# Fitting a nanobody to a DUF2283 domain-containing protein

The target was a DUF2283 domain-containing protein, represented by this sequence: MKISYDSNADVMYIYFDPTKKSTRTEEVGEGINVDYAGKKLIGIEILDASERLAKKDIEKMTIEVPTYKANVSA

The starting binder was a nanobody of 124 residues: QVQLVESVGGLVQPGDSLRLSCAASGPTKSVLGTAWFRQVPGKEREFVSHILVFDITDYADSVEGRFTISRDSAKRTVYLQMNTLAPEDTAAYYCAAKFSISGRVDLVSNYASWGQGTLVTVSS

Folding the sequences together gives this model.
């Protein structure tokens, strides 16, 4: 997963699969577009990202990857 | 309100090179992709190449390896370097702007602003 933000254009794009090209786009709301390759989600566009996100300083992003203590046995 | 102006095209001979420019003015921060299309009279506009913000590019199969798209963000200008021109490249060339990264880049309907076009003629 790759997150790109252009502060000049105020656009964020979240890549789930950058190797595929969009075949279908669905607008979820004004300024949010979801890209698919067939049925697979490949990306999300957020226009006016500084206005739409809760944090005003989106240049400081935290990615939290929870560590699960699952009962996984070999 | 974004305005696009193509450079003057020209008459060239087979094998020649030509560079087109597309200068953008107005609220150009909203431009998230720029493409070149071309049109032969009596036919639909054909995708040639595009460049998106974040430097993603693509080319039509008929021009890949011969044409190169590039951007000078400081000048708000996109270039199309056309090498090894052939008579089948004769067309009106249009630059176009997308205000979204999303969607297919080869669909005319995804571009909201268009230049007036510039004629490139490759003699046969």
């Amino acid at each position: 997963m790759k997150i790109s933000y252009d502060s000049n254009a105020d656009v964020m794009y979240i890549y789930f699969d950058p190797t595929k090209k969009s075949t279908r786009t669905e607008e979820v709301g004004e300024g949010i577009n979801v890209d698919y390759a067939g049925k697979k989600l490949i990306g999300i566009e957020i226009l006016d990202a500084s206005e739409r996100l809760a944090k005003k300083d989106i240049e400081k992003m935290t990615i939290e990857v929870p560590t699960y203590k699952a009962n996984v046995s070999a | 309100q974004v305005q696009l102006v193509e450079s003057v095209g020209g008459l060239v001979q087979p094998g020649d090179s030509l560079r087109l420019s597309c200068a953008a003015s107005g609220p150009t921060k909203s431009v998230l992709g720029t493409a070149w299309f071309r049109q032969v009279p009596g036919k639909e506009r054909e995708f040639v190449s595009h460049i998106l913000v974040f430097d993603i590019t693509d080319y039509a199969d008929s021009v890949e390896g011969r044409f190169t798209i590039s951007r000078d963000s400081a000048k708000r200008t996109v270039y199309l370097q056309m090498n090894t021109l052939a008579p089948e490249d004769t067309a009106a060339y249009y630059c176009a702007a997308k205000f979204s990264i999303s969607g297919r880049v080869d669909l005319v309907s995804n571009y909201a602003s268009w230049g007036q076009g510039t004629l490139v003629t490759v003699s046969s």

Residues are numbered sequentially along each chain, without an antibody numbering scheme. All structures and binding effects described here were computed, and would need to be confirmed by experiment.

The site lay mainly on the target's strands, where Val11, Tyr13 and Tyr15 offered packing surface among polar residues such as Thr25 and Asn33 and the acidic Asp6, Asp35 and Glu45. The nanobody met it with its binding loops, CDR1, CDR2 and CDR3. Each step altered the best design so far, called the baseline, and was compared with it.

## Step 1: V53I and G103P

The predicted effect of V53I with G103P on binding was strongly unfavorable. In the baseline, Val53 of CDR2 rested against target Asp6, and the backbone of Gly103 in CDR3 hydrogen-bonded to target Thr25 and Asp35. The variant could not be placed reliably. Proline lacks a backbone amide hydrogen, a plausible cause, although isoleucine may have contributed. Neither change was kept.

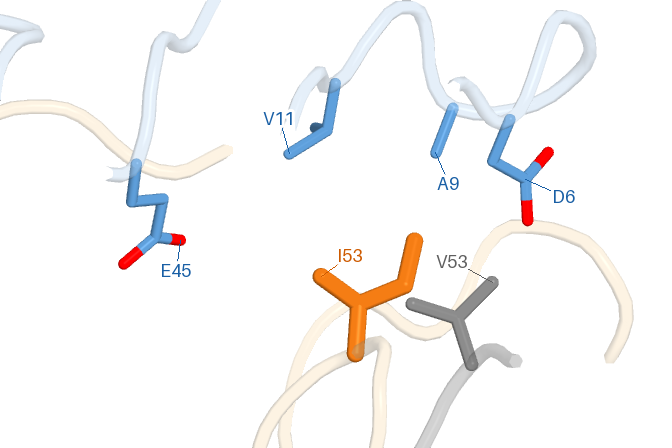
V53I near target Asp6, Ala9, Val11 and Glu45, with the old side chain gray, the new one orange and target residues blue. Dashes in these pictures mark polar contacts in a single prediction; a bond that most other predictions lack is treated as absent in the text.

## Step 2: F99W and S102N

F99W and S102N appeared highly detrimental to modelled binding and were dropped. In CDR3, Phe99 had only grazed target Leu47, whereas Ser102 had fitted against target Asn33 and Glu45 and hydrogen-bonded to Asp35. The larger replacements may have crowded the loop, but no dependable complex emerged to show it.

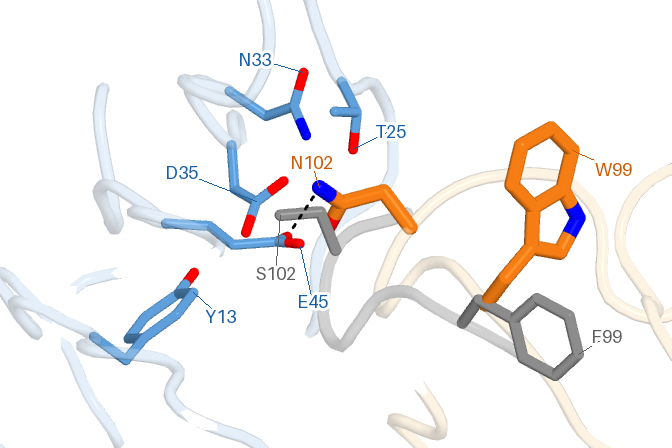
S102N and F99W, with target Tyr13, Asn33, Asp35 and Glu45.

## Step 3: F54Y and I101L

F54Y with I101L was predicted to be very unfavorable for binding. Binder Phe54 had covered target Ser4, Tyr5 and Asp6, while binder Ile101 had touched target Val11 and Tyr13 and bonded through its backbone to Glu45. An added hydroxyl and a shifted branch were modest changes, yet together they left the binder's position uncertain. The baseline stood.

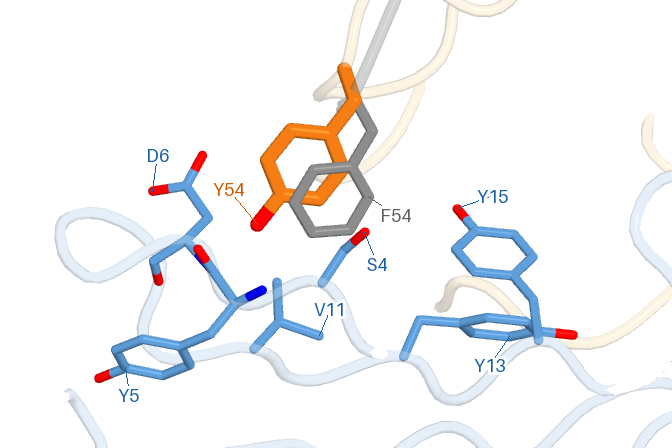
F54Y laid onto the earlier design's pose, beside target Ser4, Tyr5 and Asp6.

## Step 4: L32N, I56L and G103S

With L32N, I56L and G103S, the binder was expected to hold the target far less tightly, and the set was discarded. Leu32 in CDR1 had leaned on target Val11, and Ile56 in CDR2 had brushed target Tyr15. Asparagine may have suited the valine poorly, but Gly103 changed too, and no reliable pose was available to separate the effects.

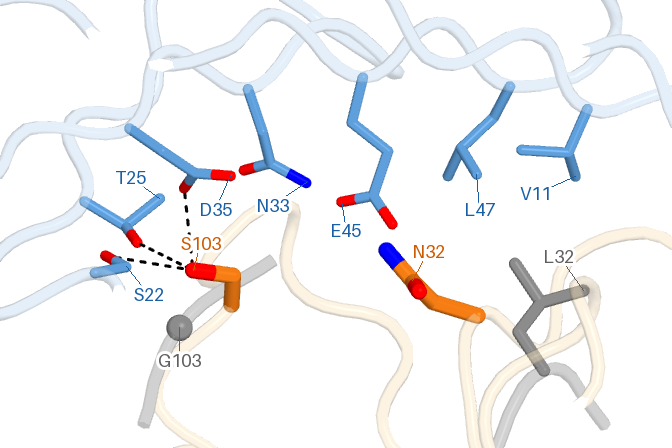
G103S and L32N, with target Val11, Thr25 and Asp35.

## Step 5: K29T, S102H and G103L

The computed effect of K29T, S102H and G103L was a large loss of binding. The changes shortened binder Lys29, which had lain against target Asn8, and enlarged the adjacent CDR3 residues that bonded to target Asp35. Without a credible arrangement for the variant, the cause remained open. None was retained.

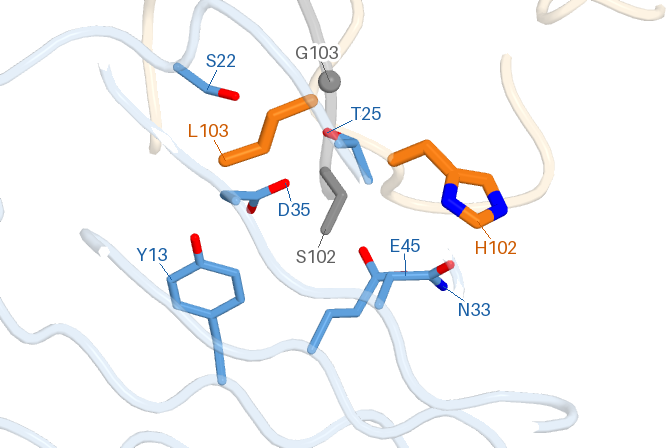
S102H and G103L, with target Thr25, Asn33, Asp35 and Glu45.

## Step 6: I56L, S102D and G103D

I56L, S102D and G103D appeared severely detrimental to predicted binding and were rejected. The variant had no well-defined pose. Besides altering a marginal contact with target Tyr15, it put carboxylates where the binder's Ser102 and Gly103 had approached target Asp35 and Glu45, making charge repulsion a reasonable inference.

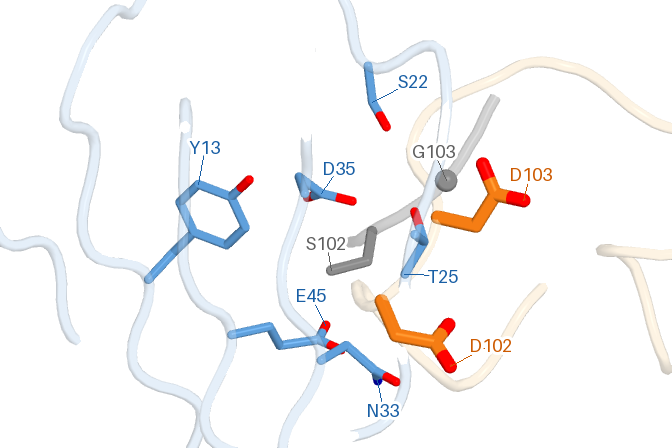
S102D and G103D laid onto the earlier design's pose, near target Thr25, Asp35 and Glu45.

## Step 7: F54L

F54L was unfavorable for computed binding, so phenylalanine stayed. Leucine still reached target Ser4 and Asp6 but no longer Tyr5, suggesting that the flat ring covered this strand better. Elsewhere, binder Lys29 and Val53 lost their packing, and binder Ser102 exchanged its hydrogen bond to target Asp35 for one to Glu45.

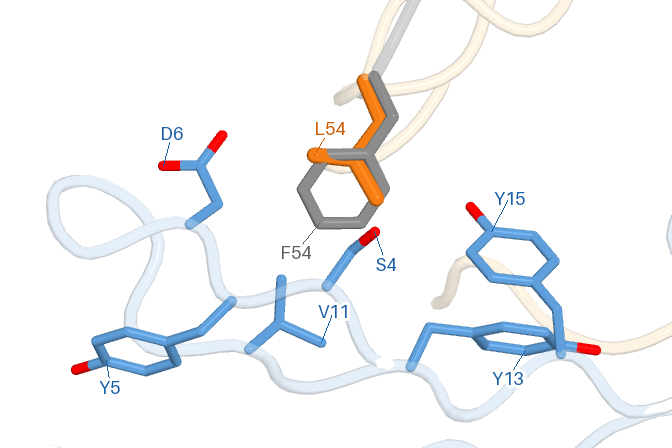
F54L beside target Ser4, Tyr5 and Asp6.

## Step 8: S30D and L52N

With S30D and L52N, the binder was predicted to hold the target more tightly, and the pair entered the baseline. Neither original residue had made a steady contact, nor did Asp30. Asn52, however, hydrogen-bonded to target Tyr15, a natural partner for an amide. That bond may explain the gain, though the changes were not tested separately.

Binder Ser102 also switched its hydrogen bond from target Asp35 to Glu45, while binder Ser100 released Glu45 and binder Val53 left target Asp6.

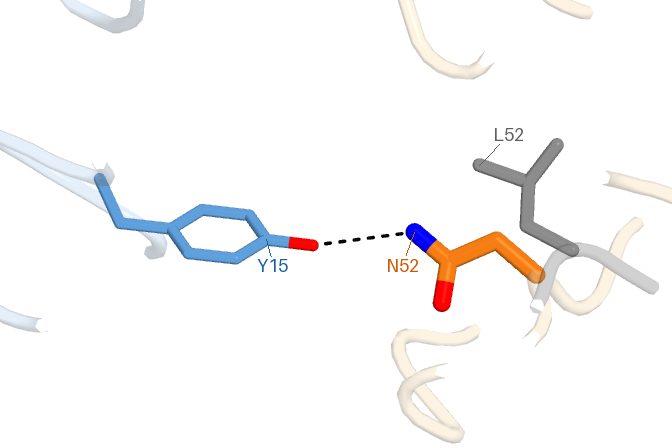
L52N beside target Tyr15.

## Step 9: F54L and G103T

The modelled effect of F54L with G103T on binding was strongly unfavorable, leaving the baseline unchanged. Binder Phe54 now reached target Tyr13 and Tyr15 as well. Leucine had already fared poorly alone, and a branched threonine may have strained the backbone bonds at binder position 103, but the variant's contacts could not be established.

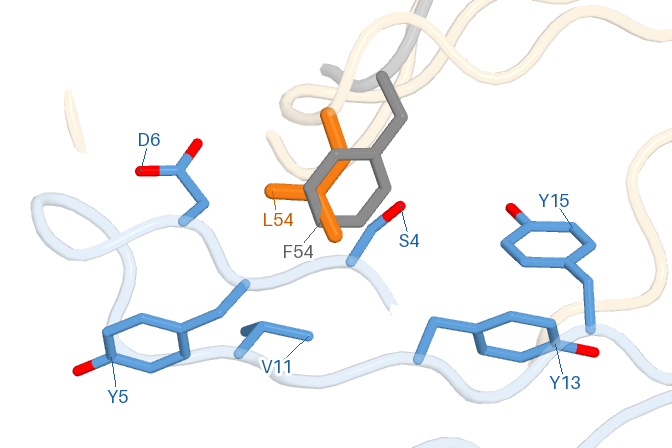
F54L among target Ser4, Tyr5, Asp6, Tyr13 and Tyr15.

## Step 10: I56K, F99R and S100T

I56K, F99R and S100T appeared beneficial to predicted binding, and all were carried forward. Lys56 preserved isoleucine's packing against target Tyr15 and extended to Pro18. Thr100 settled against target Glu45, which serine had only brushed. Arg99 skimmed target Leu47, where phenylalanine had by then no steady contact. Added packing and positive charge facing an acidic site could both have helped, though no single change could be credited.

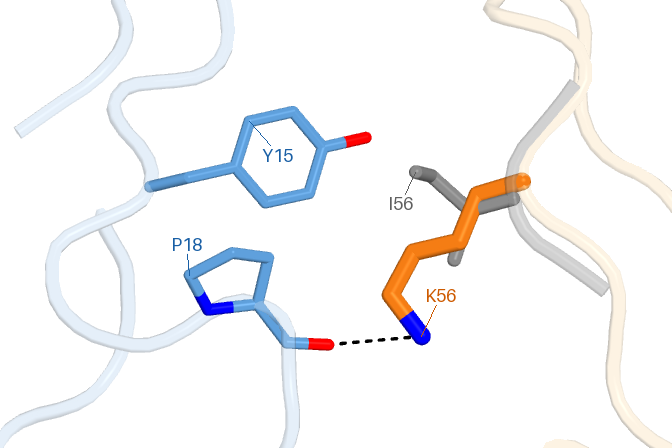
I56K with target Tyr15 and Pro18.

## Step 11: G103Y

G103Y was roughly neutral for computed binding and was not adopted. Tyrosine preserved glycine's backbone hydrogen bonds to target Thr25 and Asp35, and added packing against Thr25 and Asn33 without evident benefit. The position could apparently accept a large side chain when those bonds survived.

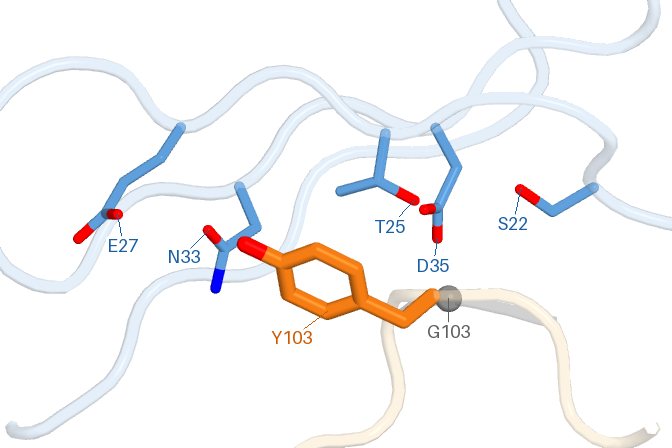
G103Y with target Thr25, Glu27, Asn33 and Asp35.

## Step 12: G103P

With G103P alone, the binder was expected to bind far less tightly, and glycine remained. Proline made only glancing contact with target Thr25, and the backbone bonds to Thr25 and Asp35 disappeared. Set beside tyrosine, this implicated proline's missing amide hydrogen and restricted geometry more than its bulk.

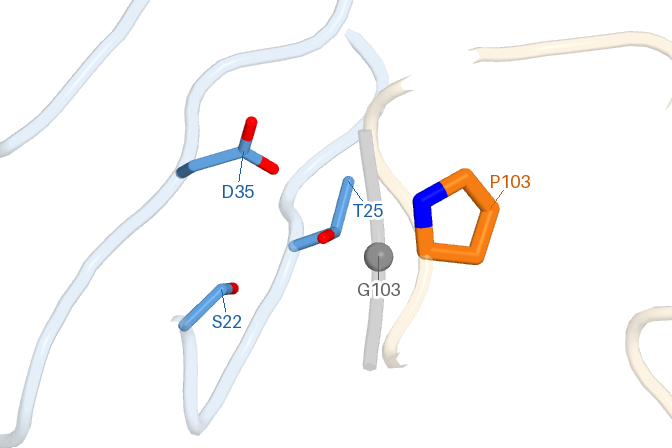
G103P with target Ser22, Thr25 and Asp35.

## Step 13: S102H

The predicted effect of S102H on binding was unfavorable, so serine stayed. Histidine maintained serine's packing and its hydrogen bonds to target Glu45, and also reached Thr25. Binder Val53 regained target Asp6, but binder Thr100 came away from Glu45. The ring may have disturbed its neighbor, although the contacts did not clearly explain the loss.

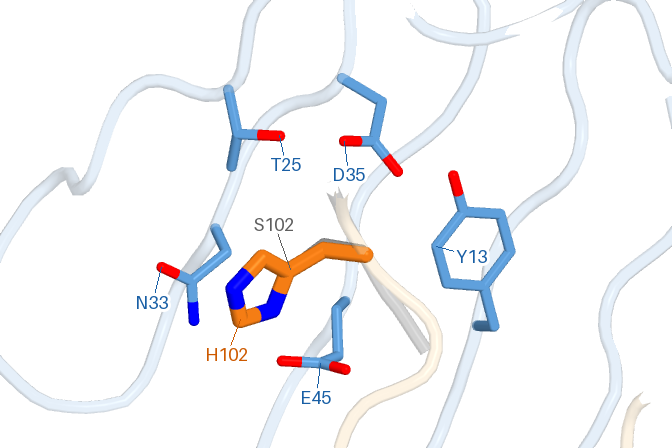
S102H with target Thr25, Asn33 and Glu45.

## Step 14: L32E, S102N and G103A

L32E, S102N and G103A appeared highly detrimental to modelled binding and were set aside. They charged the residue that had rested on target Val11, replaced the hydroxyl bonded to target Glu45, and added a methyl group at the binder's glycine. Any could have contributed, and no trustworthy pose distinguished them.

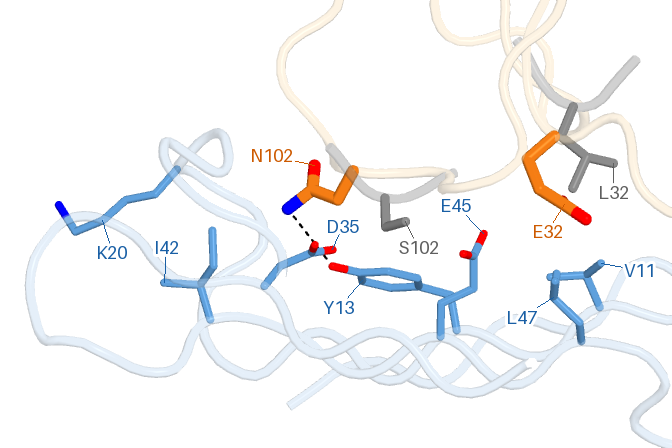
S102N and L32E, with target Val11, Tyr13, Asp35 and Glu45.

## Step 15: F54W

F54W was predicted to be very unfavorable for binding and was not kept. Tryptophan retained most of phenylalanine's footprint, including target Val11 and Tyr13, but lost Tyr15. Binder Asn52 also lost its bond to Tyr15, while binder Lys56 and Lys29 left target Pro18 and Asn8, respectively. The larger ring probably displaced CDR2.

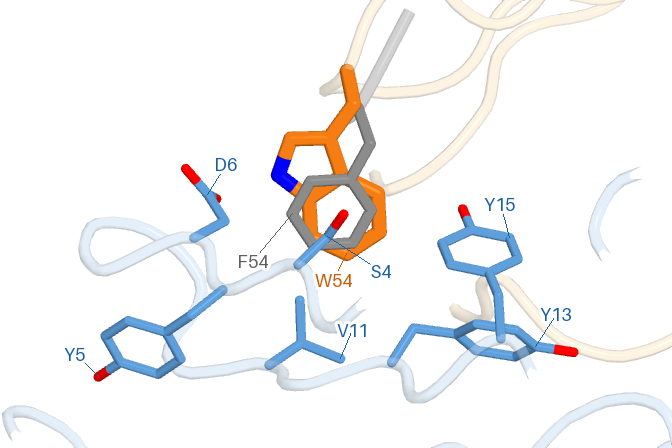
F54W among target Ser4, Tyr5, Asp6, Val11, Tyr13 and Tyr15.

## Step 16: T100S, S102V and R104H

With T100S, S102V and R104H, the modelled binder held the target far less tightly, and the baseline stood. Val102 packed more widely than serine but lost the backbone and side-chain hydrogen bonds to target Glu45. Ser100 replaced threonine's packing on Glu45 with a hydrogen bond. His104 kept arginine's contact with target Thr23 and bonded to the backbone of Ser22.

Binder Thr28 took over from Lys29 at target Asn8, and binder Asn52 and Lys56 lost target Tyr15. The losses at Glu45 and Tyr15 plausibly outweighed the gains.

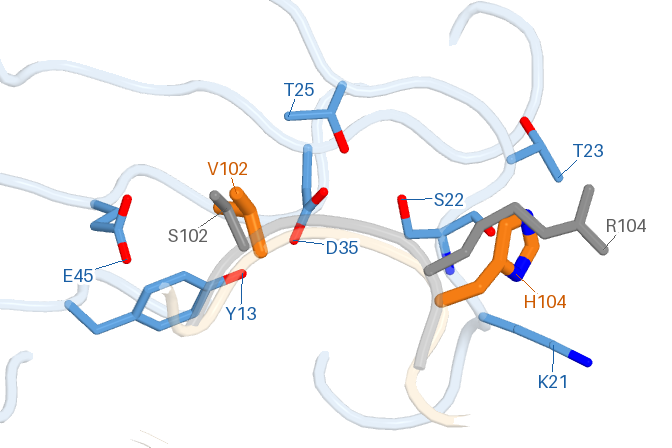
S102V and R104H, with target Ser22, Thr23, Asp35 and Glu45.

## Step 17: S102T and G103E

The computed effect of S102T with G103E on binding was strongly unfavorable, and both were dropped. Thr102 preserved the bonds to target Glu45 and additionally touched Thr25 and Asp35. Glu103 kept the backbone bond to target Thr25 but lost that to Asp35, perhaps through repulsion. Binder Lys29, Asn52 and Lys56 also parted from target Asn8, Tyr15 and Pro18, respectively, suggesting a wider shift.

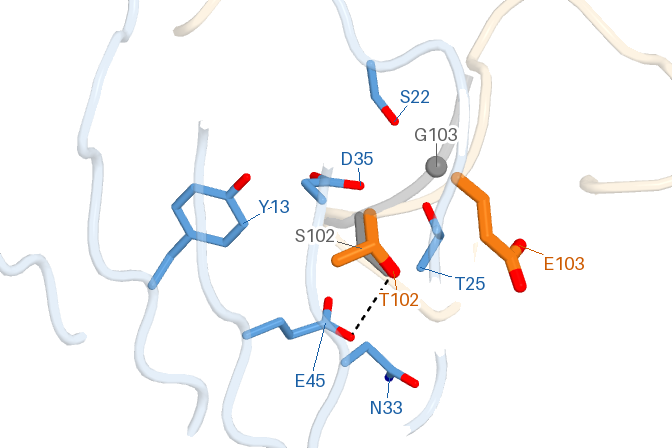
S102T and G103E, with target Thr25, Asn33, Asp35 and Glu45.

## Step 18: V108P

V108P appeared beneficial to predicted binding and joined the baseline. Neither valine nor proline at this CDR3 position made steady contact with the target, so the effect was presumably indirect, perhaps a stiffening of the loop. Binder Thr28 gained a hydrogen bond to the backbone of target Asn8 as binder Lys29 withdrew, and binder Val53 returned to target Asp6.

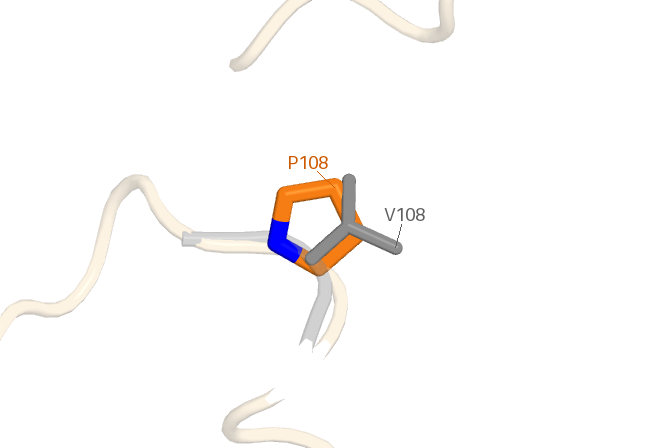
V108P, with no target residue close enough to be drawn.

## The resulting design

The best design carried S30D, L52N, I56K, F99R, S100T and V108P. It was predicted to bind far better than the starting nanobody, with moderate confidence in its modelled interface.

Its sequence was: QVQLVESVGGLVQPGDSLRLSCAASGPTKDVLGTAWFRQVPGKEREFVSHINVFDKTDYADSVEGRFTISRDSAKRTVYLQMNTLAPEDTAAYYCAAKRTISGRVDLPSNYASWGQGTLVTVSS

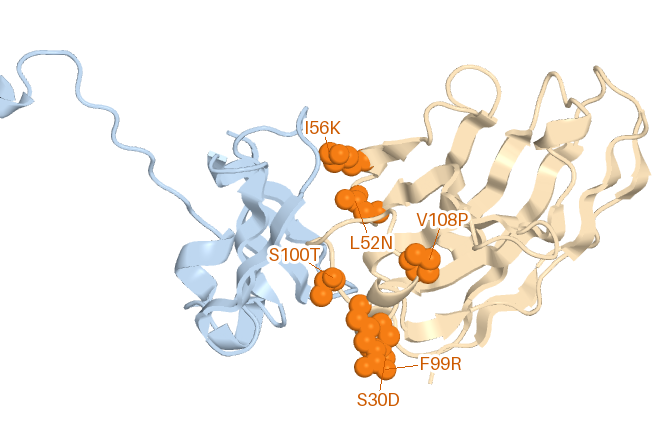
The whole final complex, with the target pale blue, the binder pale orange and side chains that differ from the start as orange spheres.

## What the target wants from a binder

In CDR2, the predictions favored phenylalanine at position 54, spread across target Ser4, Tyr5, Asp6, Val11, Tyr13 and Tyr15; leucine and tryptophan each did worse. The preferred combinations also gave target Tyr15 a hydrogen-bonding amide at binder position 52 and a long lysine at 56. Nonpolar Leu32 and Val53 of the binder supplied packing nearby, though neither was tested alone.

In CDR3, the predictions favored Thr100, Ile101 and Ser102 gathered around target Glu45, with isoleucine against target Tyr13 and the small serine supplying hydrogen bonds. Binder position 103 seemed to need a backbone able to bond to target Thr25 and Asp35, which glycine and tyrosine both provided. Proline was favored at position 108, outside the contact surface, but strongly disfavored at 103. The predictions also argued against enlarging Ser102, against combinations placing acidic residues at 102 or 103, and against extra packing gained at the cost of existing hydrogen bonds.